# Reshaping a nanobody against a DUF4325 domain

The nanobody covered a patch of helices and adjoining loops on its target, a DUF4325 domain-containing protein from the Parcubacteria group. Leucine, isoleucine and phenylalanine side chains lay there among polar and charged ones. All structures and binding effects described here were computed, so they are plausible estimates rather than measurements.

Target: MGKTFIFNKERRGFYERMFRGINFLNFMIIELKKFGLTLTSRDDGREALAAFKPSLNNVSEHETIEIHFSGVNTFSPSWGDEFITPLFQIFGERLILVDMNNLSVQATINLLERIHKIKFNVA

Starting nanobody: QVQLQESGGGLVQPGGSLRLSCSASGSFGFLRAMGWYRQALGKQRELVANIPGGILEKYIDSVKGRFTISRDNAKNMVYLQMNSLKPEDTAVYFCNAEELVSPGGRETEDYWGQGTQVTVSS

This is the structural model for those sequences.
């Protein structure tokens, strides 16, 4: 049960600015803490994505995916490259990163952006 | 900038199998998707299968259960295993890759291989 409808003023403004449309009210939330608080193993990252595959098939082309980092203590490039990078391949600009206060998360995301020459949408 | 090389086509009897391979090489950035299209004589090129993110296999209805797309994570290779082949599968099969041209993921550019002929005939 990873789906939650959450809408507030700050999030609405982000969507309006980023997508020039105001009707992205449907989205899926993935809380990474459900896979653990220390996300460092490449194999574990790959397995987490594979386990989430049925849920990914349910996301329409008009929905976004929000990745929530709240509660994650450690987030490594190895885990991220096996989970976040494939999601960006699938969703592109529709992939939204949320709650990136943790320095390990920030460092890993910055590294993935540099390695792959991409830019994630951060809410 | 992406160079795609297909192999594995040929002549086969109905009910037979073929495995197509495609390698990506050259100087390229971030690839979002790889897949297979086909074009039969006198028809438009159509999607057969792709595999977004390397994990979400997608097929057109006419090949579901008979064809399997897969990717070798280490080698920039994509494969199409074609089983239970039928005369209507006869076509030139093209490898496709979708390269990101904007960092934010909005814009992509398609690249195509030269194609490999698959002929299913008794």
């Amino acid at each position: 049960m990873g789906k939650t409808f959450i809408f507030n003023k700050e999030r609405r403004g982000f969507y309006e600015r980023m997508f020039r449309g105001i009707n992205f009210l449907n989205f899926m939330i993935i809380e990474l803490k459900k896979f653990g608080l220390t996300l460092t193993s490449r194999d574990d990252g790959r397995e987490a994505l594979a386990a989430f595959k049925p849920s990914l098939n349910n996301v329409s082309e008009h929905e976004t995916i929000e990745i929530h980092f709240s509660g994650v203590n450690t987030f490594s490039p190895s885990w991220g490259d096996e989970f976040i990078t494939p999601l960006f391949q699938i969703f592109g600009e529709r992939l939204i990163l949320v709650d990136m206060n943790n320095l390990s998360v920030q460092a890993t995301i910055n590294l993935l952006e540099r390695i792959h020459k991409i830019k994630f949408n951060v809410a | 900038q992406v160079q795609l090389q297909e192999s594995g086509g040929g002549l086969v009897q109905p009910g037979g199998s073929l495995r197509l391979s495609c390698s990506a090489s050259g100087s390229f950035g971030f690839l979002r998707a790889m897949g297979w299209y086909r074009q039969a004589l006198g028809k438009q090129r159509e999607l057969v299968a792709n595999i977004p993110g390397g994990i979400l296999e997608k097929y057109i209805d006419s090949v579901k259960g008979r064809f399997t797309i897969s990717r070798d994570n280490a080698k920039n290779m994509v494969y199409l295993q074609m089983n239970s082949l039928k005369p209507e599968d006869t076509a030139v099969y093209f490898c496709n890759a979708e390269e990101l041209v904007s960092p934010g993921g909005r814009e992509t550019e398609d690249y195509w291989g030269q194609g490999t002929q698959v002929t299913v005939s008794s």

Numbering runs sequentially along each chain, not by an antibody scheme. Every substitution was in the binder, and each variant was compared with the current lead, initially the starting nanobody.

## Gly53Trp and Pro103Glu

Binder Gly53, in CDR2, grazed target Pro86, Gln89 and Ile90. In CDR3, Pro103 rested on target Ile118 and shared a backbone hydrogen bond with Lys119. With Gly53Trp and Pro103Glu, predicted binding fell sharply. No reliable pose emerged, perhaps because tryptophan lacked room or the loop needed proline's rigidity.

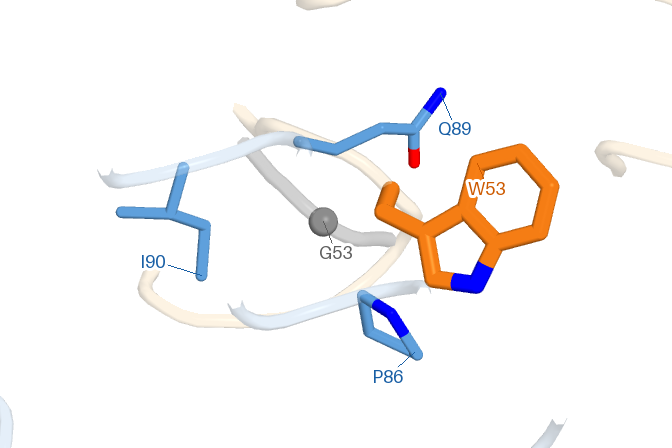
Gly53Trp beside target Pro86, Gln89 and Ile90, with the old residue gray, the new orange and the target's blue. Each close-up shows one of several predicted models, with close polar atoms joined by dashes; some don't hold up in repeat predictions, and the text doesn't count them.

## Leu56Ser and Gly105Ser

Binder Leu56, in CDR2, lay against target Leu56 and Ile90, while CDR3's Gly105 skimmed target Phe88, Gly92 and Glu93. When both became serine, the modelled complex was much weaker. Its geometry was uncertain, but serine would presumably cover the hydrophobic pair poorly.

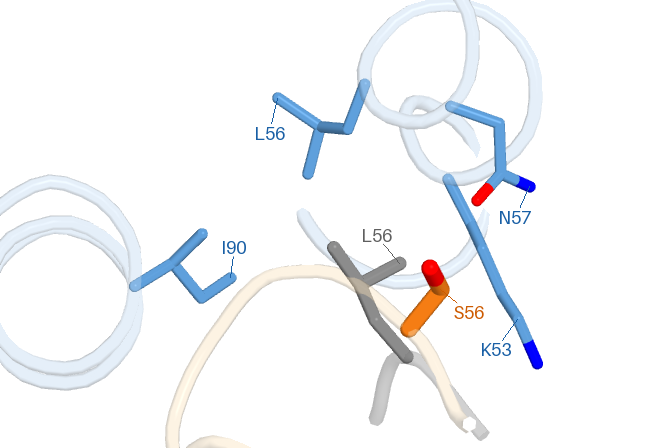
Leu56Ser overlaid on the lead's pose, near target Leu56 and Ile90.

## Arg32Leu and Glu57Tyr

CDR1's Arg32 hydrogen-bonded to the target backbone at Gln89 and Ile90, and CDR2's Glu57 formed a salt bridge with target Lys53. The predicted affinity with Arg32Leu and Glu57Tyr trailed the current lead's by far. The binder could not be placed reliably, possibly because neither replacement could reproduce those polar interactions.

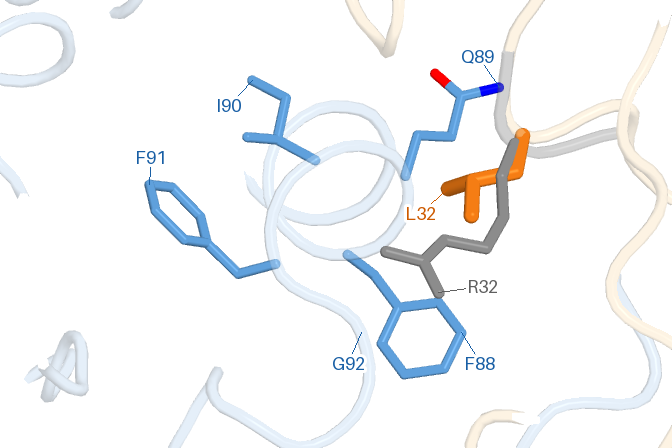
Arg32Leu overlaid on the lead's pose, near target Gln89 and Ile90.

## Leu100Ile and Gly104Arg

In CDR3, Leu100 contacted target Phe88 and Ile118, whereas Gly104 only brushed the surface. With Leu100Ile and Gly104Arg, computed recognition improved, and this variant became the current lead.

Binder Ile100 met target Phe88 and Gln89. The new arginine lay along target Lys119 and hydrogen-bonded to Asn121 and the Phe120 backbone, while its own backbone paired with that of target Glu93. Its reach probably helped offset two lost contacts, binder Arg32 with the target Gln89 backbone and binder Pro103 with target Ile118.

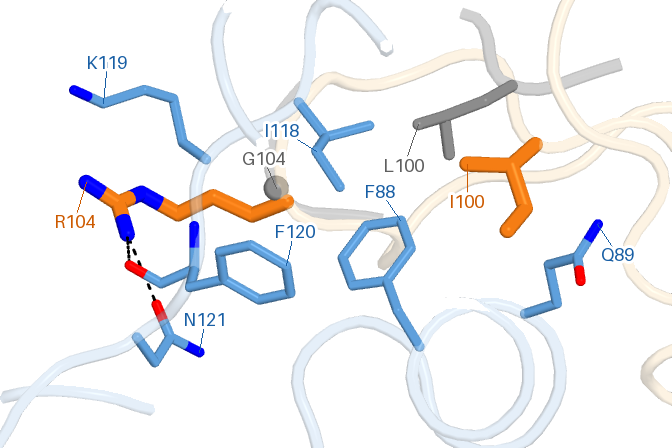
Gly104Arg and Leu100Ile with target Phe88, Gln89 and Ile118 through Asn121.

## Phe28Asp, Pro52Ile and Arg106Thr

CDR1's Phe28 had no stable contact, CDR2's Pro52 scarcely reached target Ile90, and CDR3's Arg106 formed a salt bridge with target Glu93. Together, Phe28Asp, Pro52Ile and Arg106Thr improved predicted engagement and were carried forward.

Binder Ile52 now pressed against target Ile90, binder Asp28 approached target Lys117, and binder Thr106 still touched target Glu93 without the salt bridge. Binder Arg32 also regained its bond to target Gln89. Better hydrophobic packing may have contributed, though no substitution was tested alone.

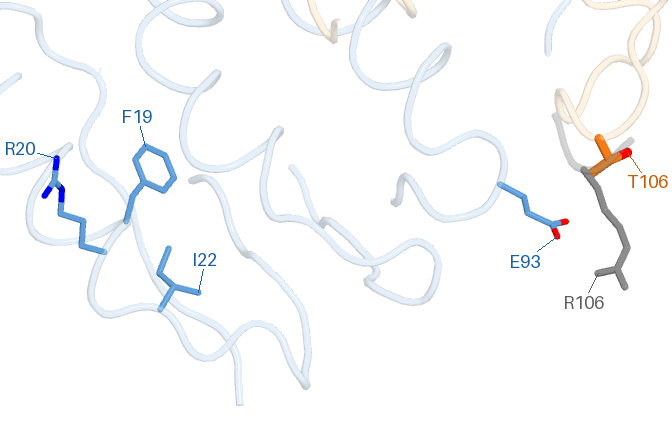
Arg106Thr with target Phe19, Arg20, Ile22 and Glu93.

## Glu57Trp and Arg104Tyr

Binder Glu57 paired with target Lys53, and binder Arg104 spanned target Lys119 to Asn121. Glu57Trp and Arg104Tyr lowered predicted binding. Both rings found packing, tryptophan on target Lys53 and tyrosine on target Lys119 and Asn121, but this apparently did not repay the lost salt bridge and arginine hydrogen bonds.

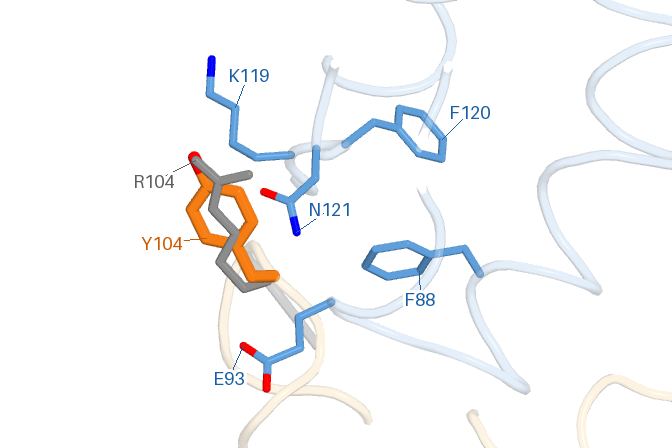
Arg104Tyr with target Glu93, Lys119, Phe120 and Asn121.

## Arg32Leu and Leu56Val

Binder Arg32 held the target Gln89 backbone, and binder Leu56 covered target Leu56 and Ile90. When Arg32Leu and Leu56Val were introduced, the computed complex was far weaker, with no dependable pose. Leucine's side chain cannot donate hydrogen bonds and valine has less reach, so either change could have been responsible.

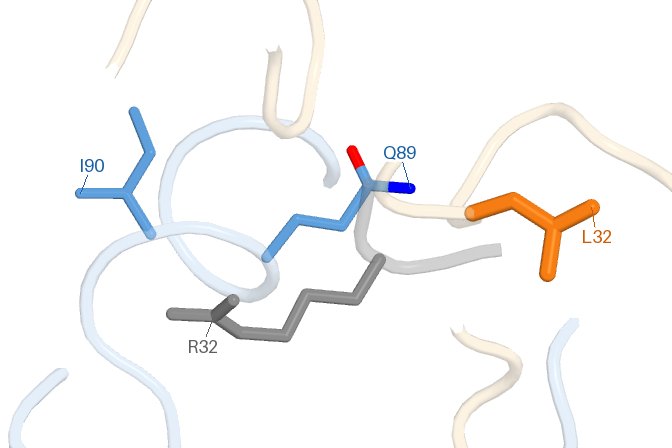
Arg32Leu superimposed on the lead's pose, beside target Gln89 and Ile90.

## Phe30His and Gly53His

CDR1's Phe30 sat among target Thr85, Phe88, Gln89, His116 and Ile118, and binder Gly53 skimmed target Pro86 and Gln89. With histidine at both positions, predicted recognition was much poorer. The pose was unresolved, but a polar ring at 30 and crowding at 53 were both plausible causes.

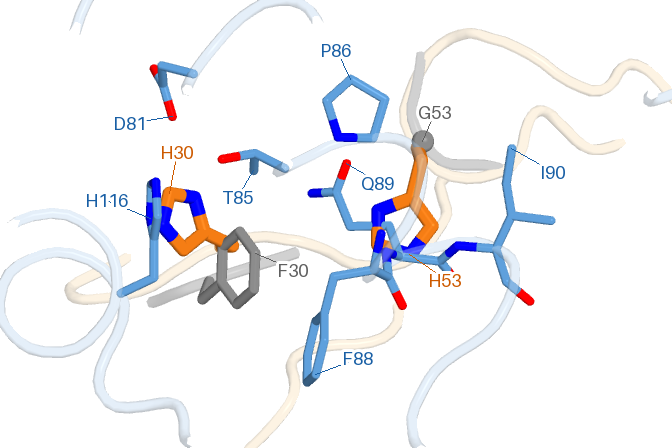
Phe30His and Gly53His overlaid on the lead's pose, near target Thr85, Pro86, Gln89 and His116.

## Phe30Tyr, Ile52Asp and Gly53Thr

Binder Phe30 occupied the site beside target Phe88, binder Ile52 contacted target Ile90, and binder Gly53 lay near target Pro86. Phe30Tyr, Ile52Asp and Gly53Thr greatly reduced modelled engagement. No trustworthy pose remained, although a carboxylate against the target's isoleucine would probably be costly to desolvate.

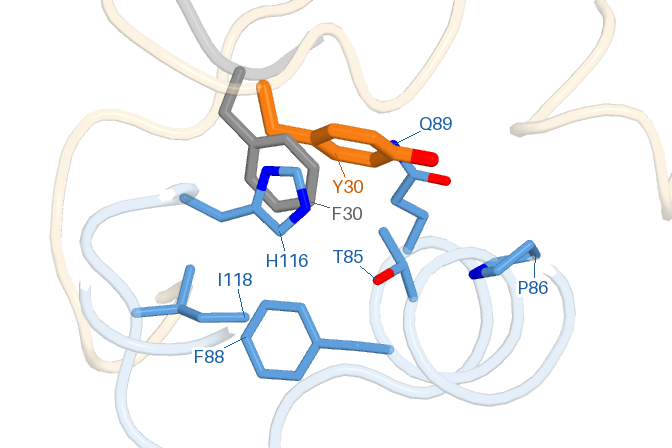
Phe30Tyr overlaid on the lead's pose, among target Thr85, Phe88, His116 and Ile118.

## Leu56Arg and Arg104Gln

Binder Leu56 touched target Leu56 and Ile90, and binder Arg104 bonded to target Phe120 and Asn121. With Leu56Arg and Arg104Gln, predicted binding went down. The new arginine kept contact with target Ile90 and hydrogen-bonded to the target backbone at Leu56 and Val59. The glutamine made only a backbone bond to target Glu93, suggesting it was too short to hold the neighbouring loop.

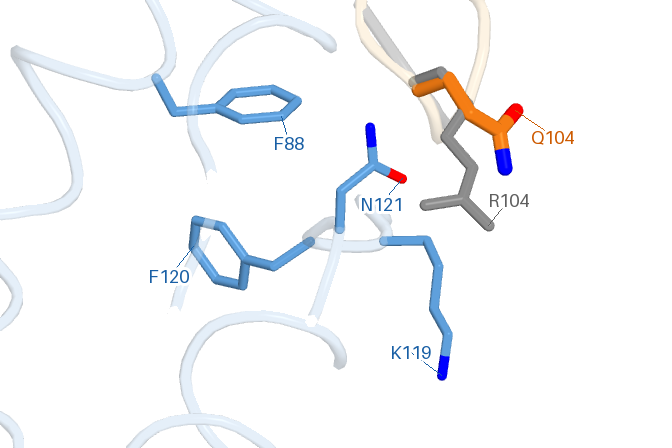
Arg104Gln with target Phe88, Lys119, Phe120 and Asn121.

## Phe30His and Pro103Trp

Binder Phe30 and Pro103 both touched target Ile118, the former also reaching Thr85, Phe88, Gln89 and His116. The expected affinity with Phe30His and Pro103Trp fell far short of the current lead's. Tryptophan packed against target Ile118 and Lys119 and preserved the backbone bond, but histidine retained only target His116, which made position 30 the likelier cause.

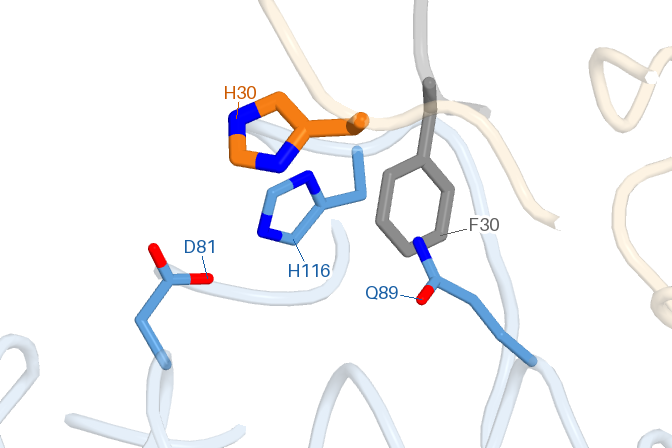
Phe30His near target Asp81, Gln89 and His116, with the earlier binder overlaid on the new pose.

## Phe30Gln and Pro103Phe

The same two binder residues, flanking target Ile118, became glutamine and phenylalanine. In this variant, predicted recognition was poorer. Binder Gln30 hydrogen-bonded to target Gln89 and His116, and binder Phe103 lay on target Lys117 and Ile118. These gains apparently did not make up for reduced packing at 30 and the loss of binder Leu31's backbone bond to target Gln89.

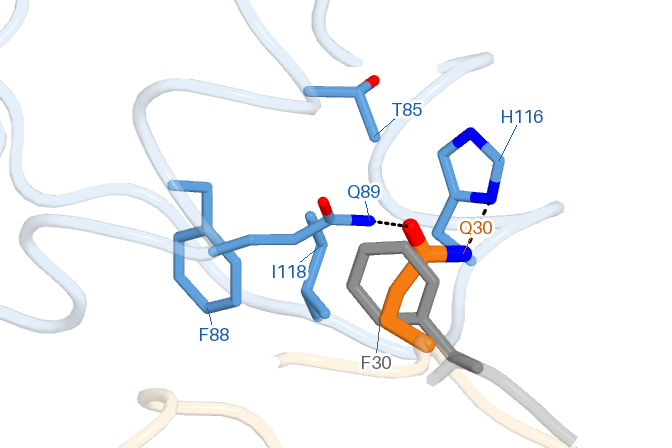
Phe30Gln among target Thr85, Phe88, Gln89, His116 and Ile118.

## Asp28Phe, Ile52Pro and Arg104Gly

Binder Asp28 lay near target Lys117, binder Ile52 on target Ile90, and binder Arg104 along target Lys119 to Asn121. Restoring the three starting residues strongly reduced computed engagement. Phenylalanine found no lasting partner, proline and glycine made only glancing contact, and binder Arg32 lost its bond to target Gln89. The earlier gains therefore probably depended on at least one of these positions.

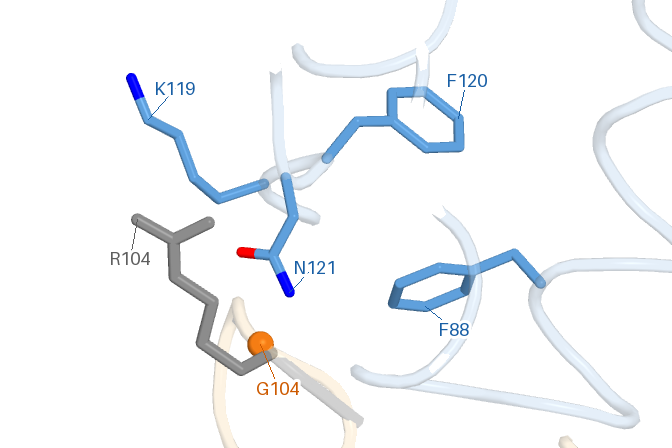
Arg104Gly with target Phe88, Lys119, Phe120 and Asn121.

## Gly53Asn and Gly105Ala

Binder Gly53 lightly touched target Pro86 and Gln89, as binder Gly105 did target Phe88. With Gly53Asn and Gly105Ala, predicted binding dropped steeply.

Both added contacts: asparagine met target Pro86, Gln89 and Ile90, hydrogen-bonding to Gln89, and alanine met target Phe88. Elsewhere, however, binder Phe30 left target Phe88, binder Leu31 lost its backbone bond and binder Glu57 its salt bridge. The added bulk may have nudged the nanobody out of register.

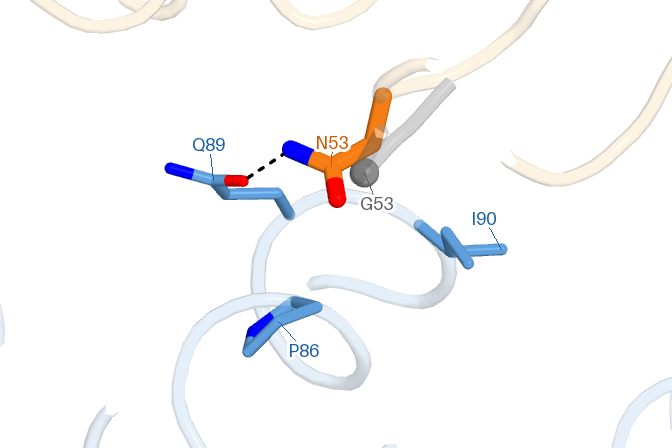
Gly53Asn beside target Pro86, Gln89 and Ile90.

## Phe30Arg, Ile55Val and Arg104Tyr

Binder Phe30 sat between target Thr85 and Ile118, CDR2's Ile55 on target Leu49 and Lys53, and binder Arg104 along target Lys119 to Asn121. The modelled affinity with Phe30Arg, Ile55Val and Arg104Tyr lagged far behind the current lead's. The new arginine reached only target His116 and the Lys117 backbone, valine stopped packing against target Lys53, and tyrosine again lacked the bonds to target Phe120 and Asn121. The losses plausibly added up.

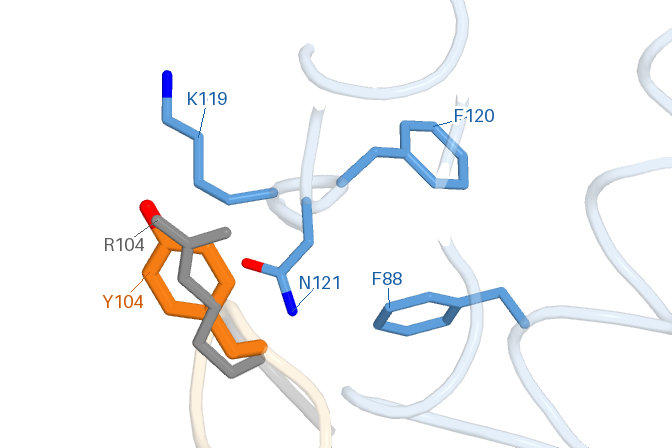
Arg104Tyr beside target Phe88, Lys119, Phe120 and Asn121.

## Phe30Leu and Glu99Lys

Binder Phe30 contacted target Thr85, Phe88, Gln89, His116 and Ile118, while CDR3's Glu99 had no persistent partner. With Phe30Leu and Glu99Lys, predicted recognition improved, and both entered the current lead.

Leucine kept only target Thr85, Gln89 and His116, and lysine made no stable contact, so the contacts did not explain the gain. Unlike the other replacements at 30, leucine was wholly nonpolar, which may have suited the site, but the charge reversal could also have mattered.

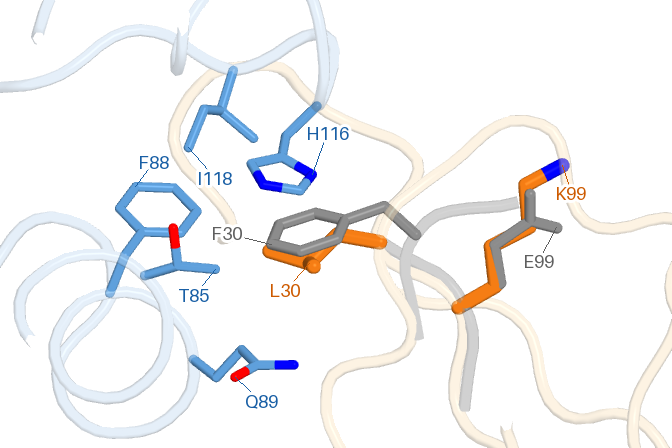
Phe30Leu and Glu99Lys with target Thr85, Phe88, Gln89, His116 and Ile118.

## Lys99Glu, Gly105Arg and Thr106Tyr

Binder Lys99 had no steady partner, binder Gly105 grazed target Phe88, and binder Thr106 rested on target Glu93. Lys99Glu, Gly105Arg and Thr106Tyr reduced predicted engagement. Only tyrosine made firm contact, packing against target Gln89 and Gly92 and bonding to the Gln89 backbone. Meanwhile, binder Asp28 lost a salt bridge to target Lys117 and binder Arg104 its backbone bond to target Glu93, which may have outweighed that gain.

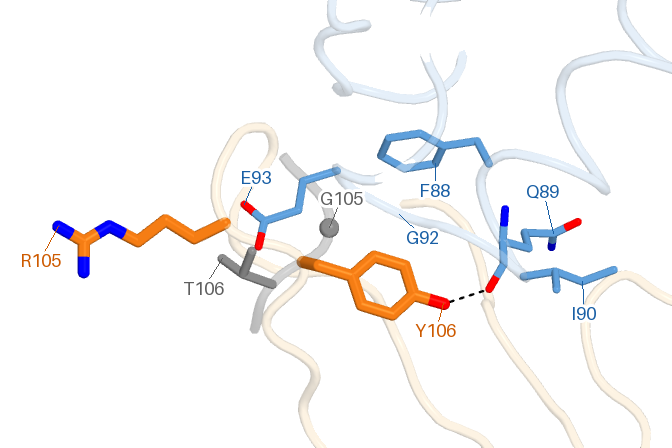
Thr106Tyr and Gly105Arg with target Phe88, Gln89, Gly92 and Glu93.

## The final design and what the target wants

The best design carried Phe28Asp, Phe30Leu, Pro52Ile, Glu99Lys, Leu100Ile, Gly104Arg and Arg106Thr. It was predicted to bind far better than the start, with a confidently modelled interface.

Final nanobody: QVQLQESGGGLVQPGGSLRLSCSASGSDGLLRAMGWYRQALGKQRELVANIIGGILEKYIDSVKGRFTISRDNAKNMVYLQMNSLKPEDTAVYFCNAEKIVSPRGTETEDYWGQGTQVTVSS

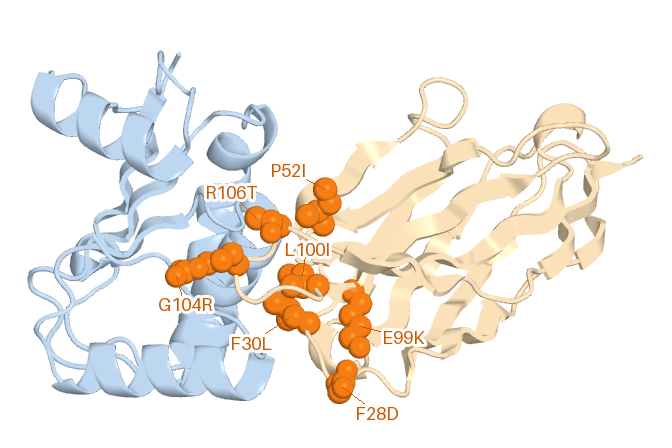
The final complex, with the target pale blue, the binder pale orange and the substituted side chains as orange spheres.

Because substitutions always came in groups, individual preferences remained inferences. The predictions favored aliphatic side chains over the target's helices: leucine at binder position 30 against target Thr85, Gln89 and His116, and binder Ile52, Ile55, Leu56 and Ile100 across target Leu49, Leu56, Phe88 and Ile90. Around these they favored polar anchors, with binder Arg32 on the target Gln89 backbone, binder Pro103 and Arg104 along target Ile118 to Asn121, and acids at binder positions 28 and 57 facing target Lys117 and Lys53.

They disfavored variants with polar residues at binder position 30, shorter side chains at 56, or replacements for either anchoring arginine. Every variant that gave binder Gly53 or Gly105 a side chain also fared worse, even when it made new contacts, so those positions seemed best left as glycine.